A binder at this site has to cover nonpolar side chains on a set of helices while accommodating the charged residues among them and in the adjoining loops. The target is a DUF924 domain-containing protein from Pseudomonadota, and the binder is a nanobody. All structures and binding effects described here are computed, and none has been tested experimentally.

Target sequence: MTSAIDIPEWNAVLDFWFPERCRPDFDVRSHQEYWVWRMRGGADEEIVARFTETAEAAARDELGHWADDPHGRLALIIALDQFPRSIWRDRPT

Starting nanobody: QVQLVESGGALVQPGGSLRLSCAASGFTSPILVMRWYRQAPGKEREWVAGMYANYPSTSYEDSVKGRFTISRDDARNTVYLQMNSLKPEDTAVYYCNVFSGRNYWGQGTQVTVSS

Here is the predicted structure of the unmutated complex.
């Protein structure tokens, strides 16, 4: 059960990760360039600034209700699998 | 097919220590997060500790910080909870939780801290 009726709370994650959702003119090359830029850490500062609390809440399963919707589940996976990569990029593992 | 098997729960005196184990098997998707929860009688289940499978981050509920340590056998998808300086309020059933595409839960192991 989601608590956000008008705009699902996971949309910020999905709109960030998949810019074509908000940008219908976002073509295949732009997507490839965005993906490469993100892989090389280009989005790290933005991810840390915008999504650290989301990643921490996801880690504690405070966002478990996101998984009740297929889009929310995808956003939850991104928050658990990808955002920590940017948050912890330069730390030894 | 997925199994989470907790072990190590026991009766201990205040100030004592226990180590809980959670052996994870049967997963076909990557394990992303491993967690411990507990549920005392008459209370809701509460998060205790968590760690990422692939990143060097651990976190703890405030009342257990400094006393409990979550850790992992890096070869085996087994997570541990080392519990030191145990108090009667730590008495609960302790549950392992793993997120791998969805949440999975173990059946729990009883920890009782009593004189």
């Amino acid at each position: 059960m989601t608590s956000a009726i008008d705009i699902p709370e996971w949309n910020a994650v999905l709109d960030f990760w998949f810019p074509e959702r908000c940008r219908p003119d976002f073509d295949v090359r732009s997507h490839q360039e965005y993906w490469v830029w993100r892989m090389r850490g280009g989005a790290d500062e933005e991810i840390v600034a915008r999504f650290t609390e989301t990643a921490e809440a996801a880690a504690r399963d405070e966002l478990g209700h996101w998984a009740d919707d297929p889009h929310g589940r995808l956003a939850l996976i991104i928050a658990l699998d990808q955002f920590p990569r940017s948050i912890w990029r330069d730390r030894p593992t | 097919q997925v199994q989470l098997v907790e072990s190590g729960g026991a009766l201990v005196q205040p100030g004592g220590s226990l180590r809980l184990s959670c052996a994870a098997s049967g997963f076909t998707s990557p394990i992303l997060v491993m967690r411990w929860y507990r549920q005392a009688p008459g209370k809701e289940r509460e998060w205790v500790a968590g760690m990422y499978a692939n990143y060097p981050s651990t976190s703890y509920e405030d009342s257990v910080k400094g006393r409990f340590t979550i850790s992992r056998d890096d070869a085996r998808n087994t997570v541990y909870l080392q519990m030191n300086s145990l108090k009667p309020e730590d008495t609960a059933v302790y549950y392992c939780n793993v997120f791998s595409g969805r949440n999975y839960w173990g059946q729990g192991t009883q920890v009782t801290v009593s004189s």

Numbering is sequential along each chain, with no antibody scheme applied. Each mutant makes replacements in the incumbent, the best nanobody so far.

## Mutant 1

Y55→G removes a CDR2 ring that lies against target P84, R85 and W88 and hydrogen-bonds to the D81 backbone. Computed binding goes down. No reliable bound arrangement emerges, perhaps because glycine leaves this patch uncovered.

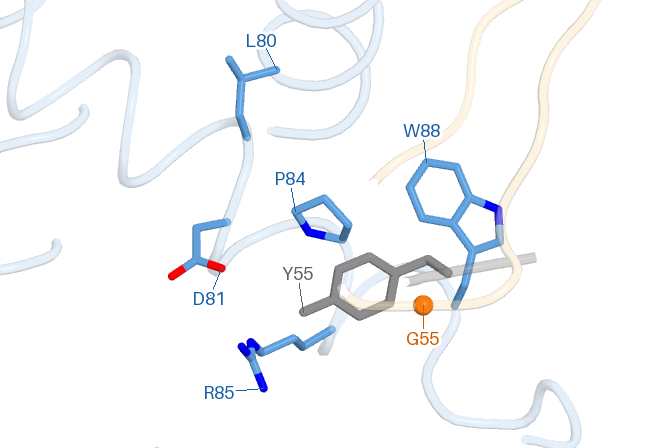
Y55→G beside target D81, P84, R85 and W88, with the old side chain gray, the new orange and the target blue. In every panel, a dashed line is a polar contact in that particular model; the description keeps to bonds found in a majority of the models.

## Mutant 2

Y52→R and Y55→K alter two tyrosines touching target P84, while F99→V shrinks a CDR3 contact with target L76, I77 and L80. The result is a predicted loss. The binding mode is uncertain; added charge and reduced nonpolar coverage could both contribute.

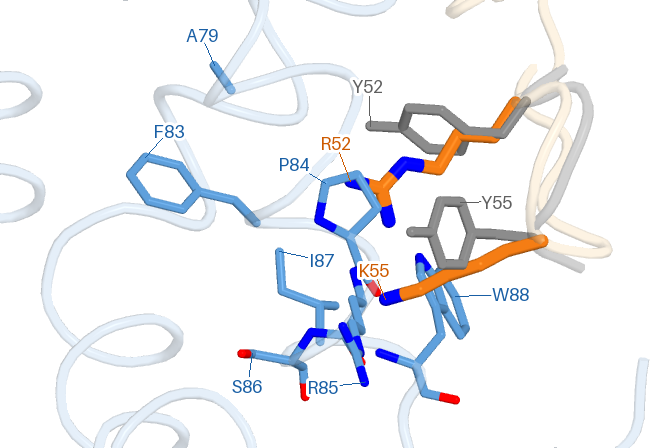
Y52→R and Y55→K, overlaid on the earlier pose, near target P84, R85 and W88.

## Mutant 3

S57→Y enlarges a CDR2 serine resting on target W88. Predicted binding is much stronger, and this becomes the incumbent. The tyrosine keeps that contact, reaches target E56 and A59, and hydrogen-bonds to R60, while binder Y52 gains packing on target A55 and L80. The broader coverage apparently outweighs several hydrogen bonds lost elsewhere.

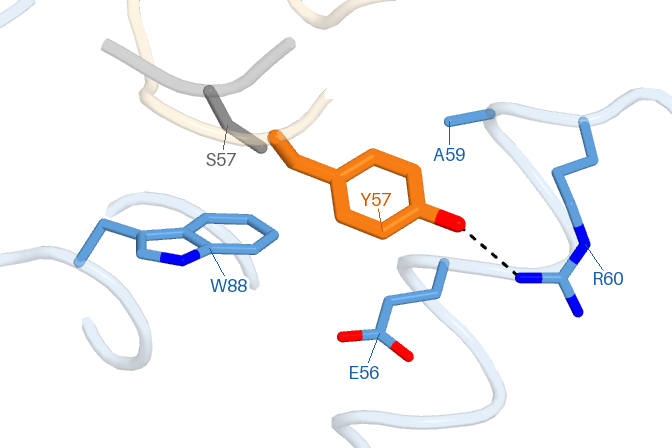
S57→Y among target E56, A59, R60 and W88.

## Mutant 4

N54→Y, S59→P and G101→D change residues that contact target T93, R60 and R73, respectively. Together they are predicted to be harmful. The first two keep their partners, but D101 loses the backbone hydrogen bond to target R73 and hardly reaches it despite their opposite charges. That may explain the loss.

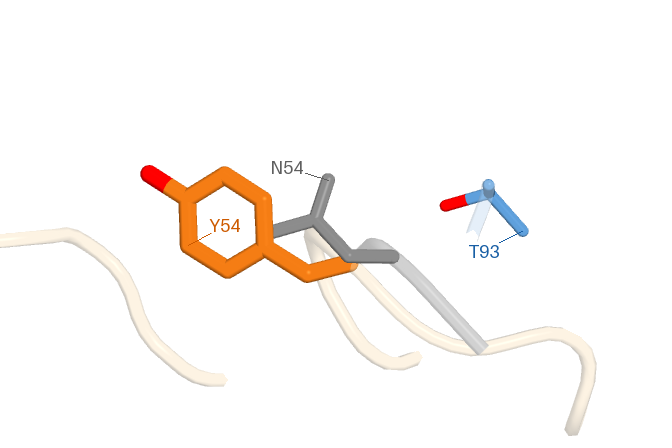
N54→Y next to target T93.

## Mutant 5

Y52→M removes a ring nestled among target A55, A59, L80, P84 and W88, alongside N54→D at target T93 and S59→F at target R60. Computed binding goes down sharply. No dependable complex forms in the model, and lost aromatic packing is only one possible cause.

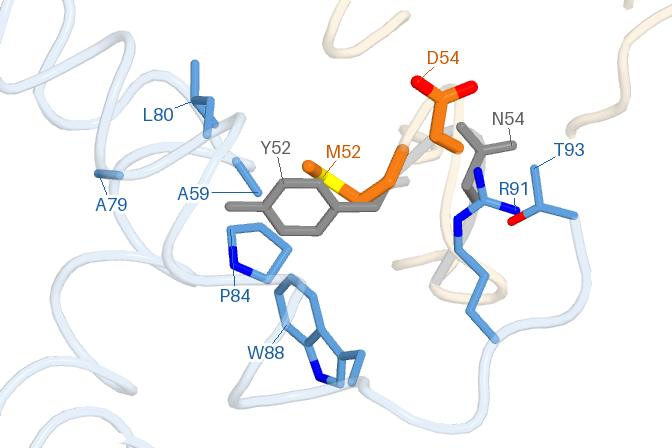
Y52→M and N54→D with target A59, L80, P84, W88 and T93.

## Mutant 6

V33→L lengthens a CDR1 side chain touching target A59 and L80. Predicted binding is weaker. Leucine reaches nothing new, and binder R35 loses its hydrogen bond to the target A59 backbone, suggesting that the extra bulk disturbs a neighbor.

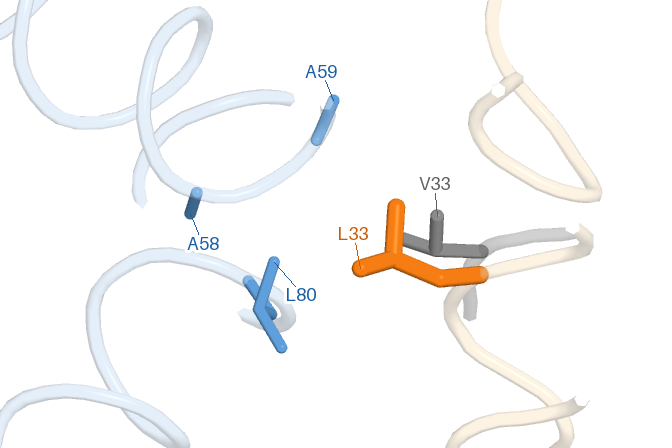
V33→L against target A58, A59 and L80.

## Mutant 7

R35→Y removes an arginine hydrogen-bonded to the backbone of target A58 and A59. Y52→F deletes a hydroxyl bonded to target A55, and Y57→N removes the ring beside target R60 and W88. A large predicted loss follows. Without a trustworthy pose, the three contributions cannot be separated.

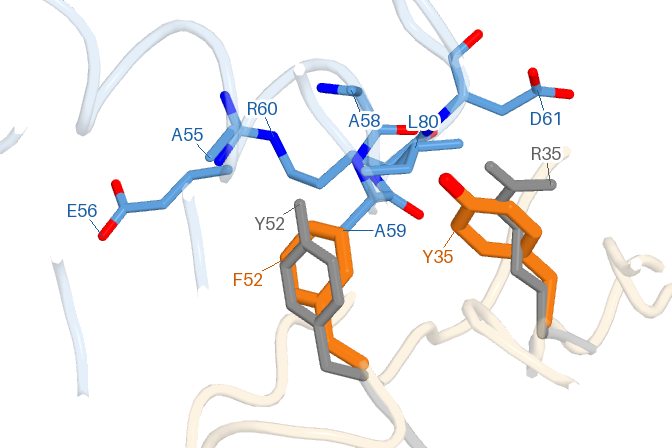
Y52→F and R35→Y, overlaid on the earlier pose, near target A55, A58, A59 and D61.

## Mutant 8

Y55→N puts a small amide where the ring covers target P84, R85 and W88. This is predicted to be very harmful. Asparagine touches only target P84, hydrogen-bonding to its backbone, and other CDR2 contacts fall away. The new bond seems a poor substitute for nonpolar packing.

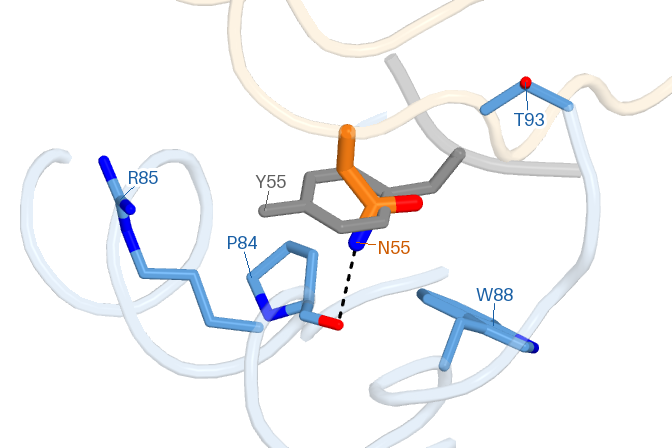
Y55→N beside target P84, R85 and W88.

## Mutant 9

P56→L replaces a CDR2 proline lying against target W88, R91 and T93. Predicted binding is much weaker. The model finds no convincing placement, possibly because leucine's greasy bulk suits this largely polar target loop poorly.

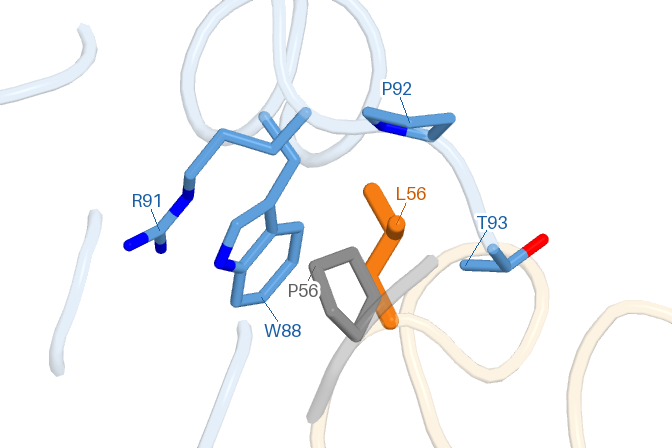
P56→L, overlaid on the earlier pose, near target W88, R91, P92 and T93.

## Mutant 10

Y55→S and Y57→S strip two rings from target W88, while R102→N changes a CDR3 residue that only grazes target R73. Computed binding goes far down. The new contacts are unresolved, but lost ring packing is a likely cause, consistent with mutants 1, 3 and 8.

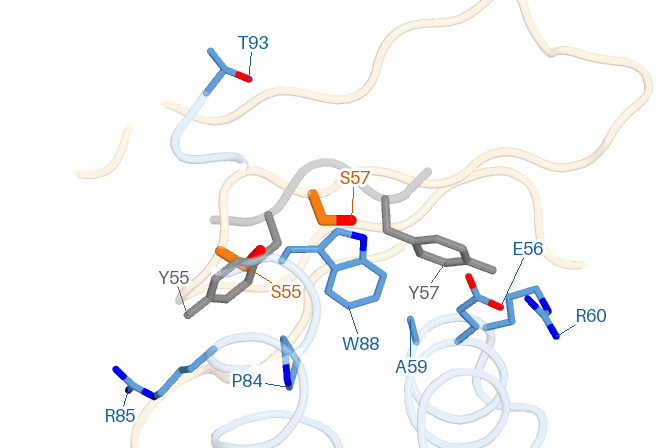
Y57→S and Y55→S with target E56, R60, P84 and W88.

## Mutant 11

Y52→F removes the hydroxyl bonded to the target A55 backbone. G101→V changes a residue whose backbone bonds to target R73, and R102→Y one that just brushes it. There is a predicted gain, and all three carry forward.

F52 retains the ring's packing, V101 keeps the backbone bond, and Y102 now rests against target R73. Exchanging a like charge for a ring beside arginine plausibly helps, although no replacement is isolated.

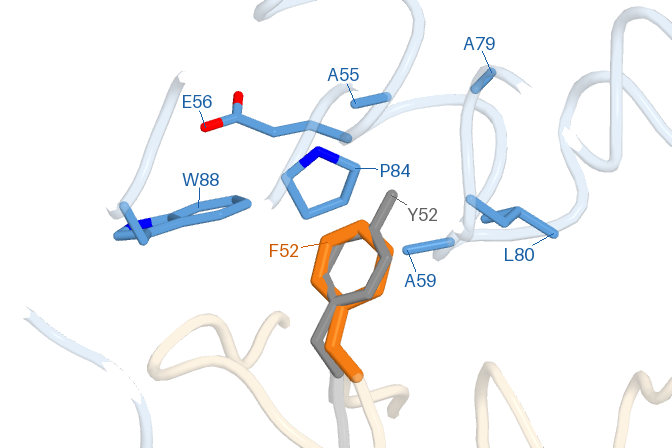
Y52→F among target A55, A59, L80, P84 and W88.

## Mutant 12

F52→Y restores the hydroxyl near target A55, P56→E replaces the proline at target W88, R91 and T93, and F99→L removes the ring on target L76, I77 and L80. The predicted loss is large. No pose is reliable, but earlier incumbents accommodate Y52, so suspicion falls on the other two replacements.

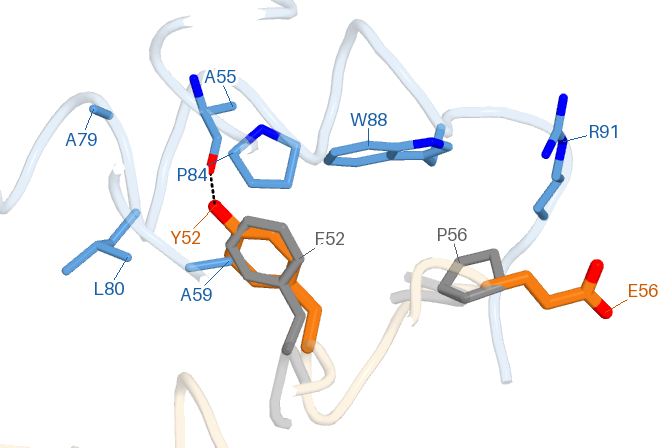
F52→Y and P56→E near target A55, P84, W88 and R91.

## Mutant 13

L32→M alters a CDR1 contact with target L80 and D81, while Y55→L and P56→V replace two residues touching target W88. Predicted binding is far weaker. M32 additionally reaches target I77, but L55 and V56 both lose target W88, and V56 also leaves target R91. Those missing contacts may account for the drop.

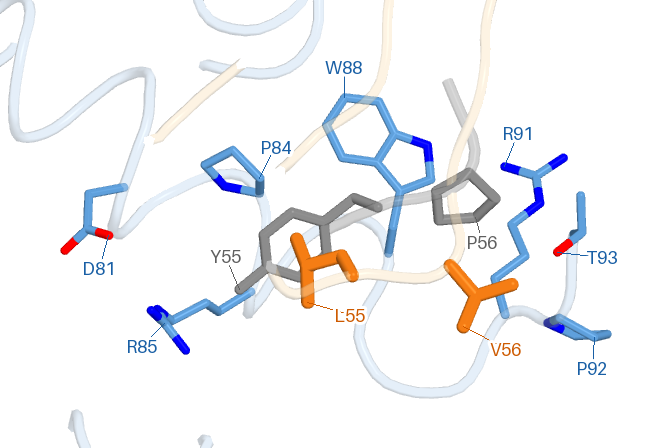
Y55→L and P56→V with target P84, R85, W88, P92 and T93.

## Mutant 14

S29→F changes a CDR1 residue with no lasting target contact. Y55→V shrinks the side chain on target P84, R85 and W88, and P56→D replaces the proline at target W88, R91 and T93. Computed binding goes up, making this the incumbent.

V55 keeps target P84 and W88, while the D56 backbone hydrogen-bonds to target R91. Binder A53 and N54 gain bonds to target T93 and D81, respectively, though Y57 loses some packing and F29 stays unengaged. Unlike proline, aspartate has a backbone NH, which may help the loops pair. Leucine, glutamate and valine have one too, so the short polar side chain or the accompanying replacements probably matter.

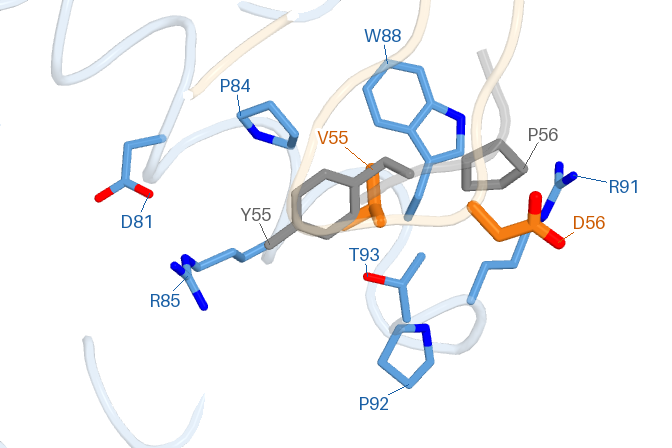
Y55→V and P56→D with target D81, P84, W88, R91 and T93.

## Mutant 15

L32→V and F99→L trim two side chains on target I77 and L80, and V55→T brings a hydroxyl to target P84 and W88. The combination is predicted to be very harmful. Its placement is uncertain, though all three replacements reduce nonpolar surface, which may be the cause.

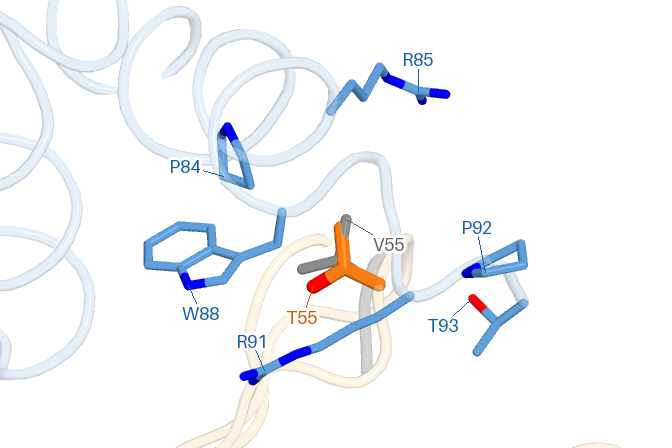
V55→T beside target P84, R85 and W88.

## Mutant 16

R35→T removes hydrogen bonds to target A58 and A59 and a salt bridge to D61. F52→W enlarges the ring beside target A55 and L80, and N54→E replaces an amide bonded to target D81. Computed binding goes down steeply.

T35 scarcely reaches the target, W52 loses target A55 and L80, and E54 no longer bonds to target D81, which may repel it. The backbone pairing with target R91 also disappears. Any of these could contribute.

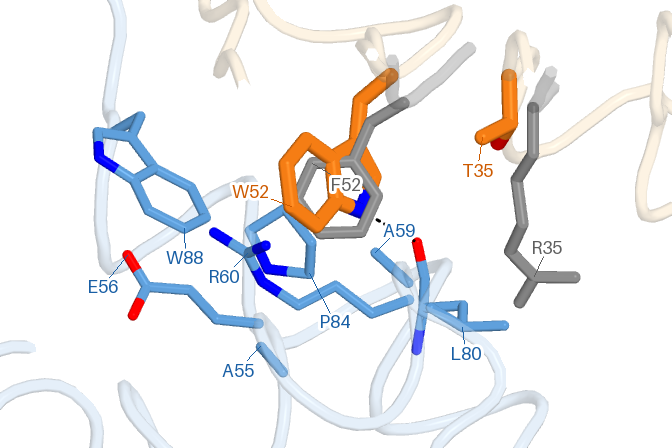
F52→W and R35→T near target A55, A59, L80, P84 and W88.

## What the target favors

The best design is mutant 14, with predicted binding far stronger than at the start. It carries S29→F, Y52→F, Y55→V, P56→D, S57→Y, G101→V and R102→Y.

Final nanobody: QVQLVESGGALVQPGGSLRLSCAASGFTFPILVMRWYRQAPGKEREWVAGMFANVDYTSYEDSVKGRFTISRDDARNTVYLQMNSLKPEDTAVYYCNVFSVYNYWGQGTQVTVSS

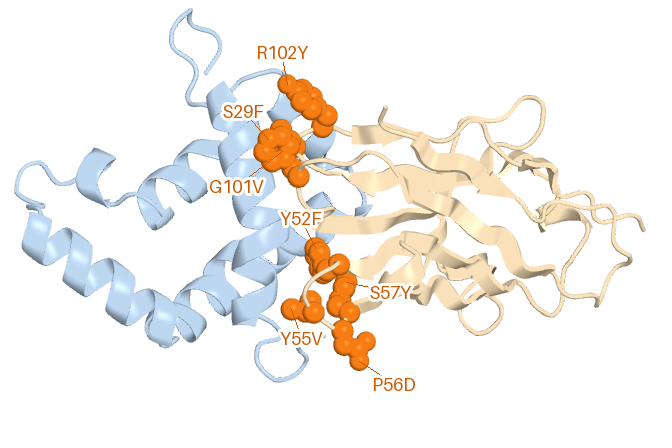
The final complex, with the target pale blue, the binder pale orange and side chains that differ from the start as orange spheres.

The predictions favor nonpolar coverage around target L80 by binder L32, V33 and F99, plus phenylalanine or tyrosine at position 52. Target W88 is best served by a nonpolar residue at binder position 55 that reaches it and by Y57, the only replacement with a predicted gain on its own.

Around this core, the favored contacts pair binder R35 with target A58, A59 and D61, binder N54 with target D81, and the binder D56 backbone with target R91. Target R73 takes a backbone bond from binder position 101 and a ring at 102.

The predictions argue against glycine or asparagine at binder position 55 and leucine at 33 or 56. Replacing R35, shrinking F99 or placing tryptophan at 52 also looks unfavorable, though that evidence comes only from combined replacements.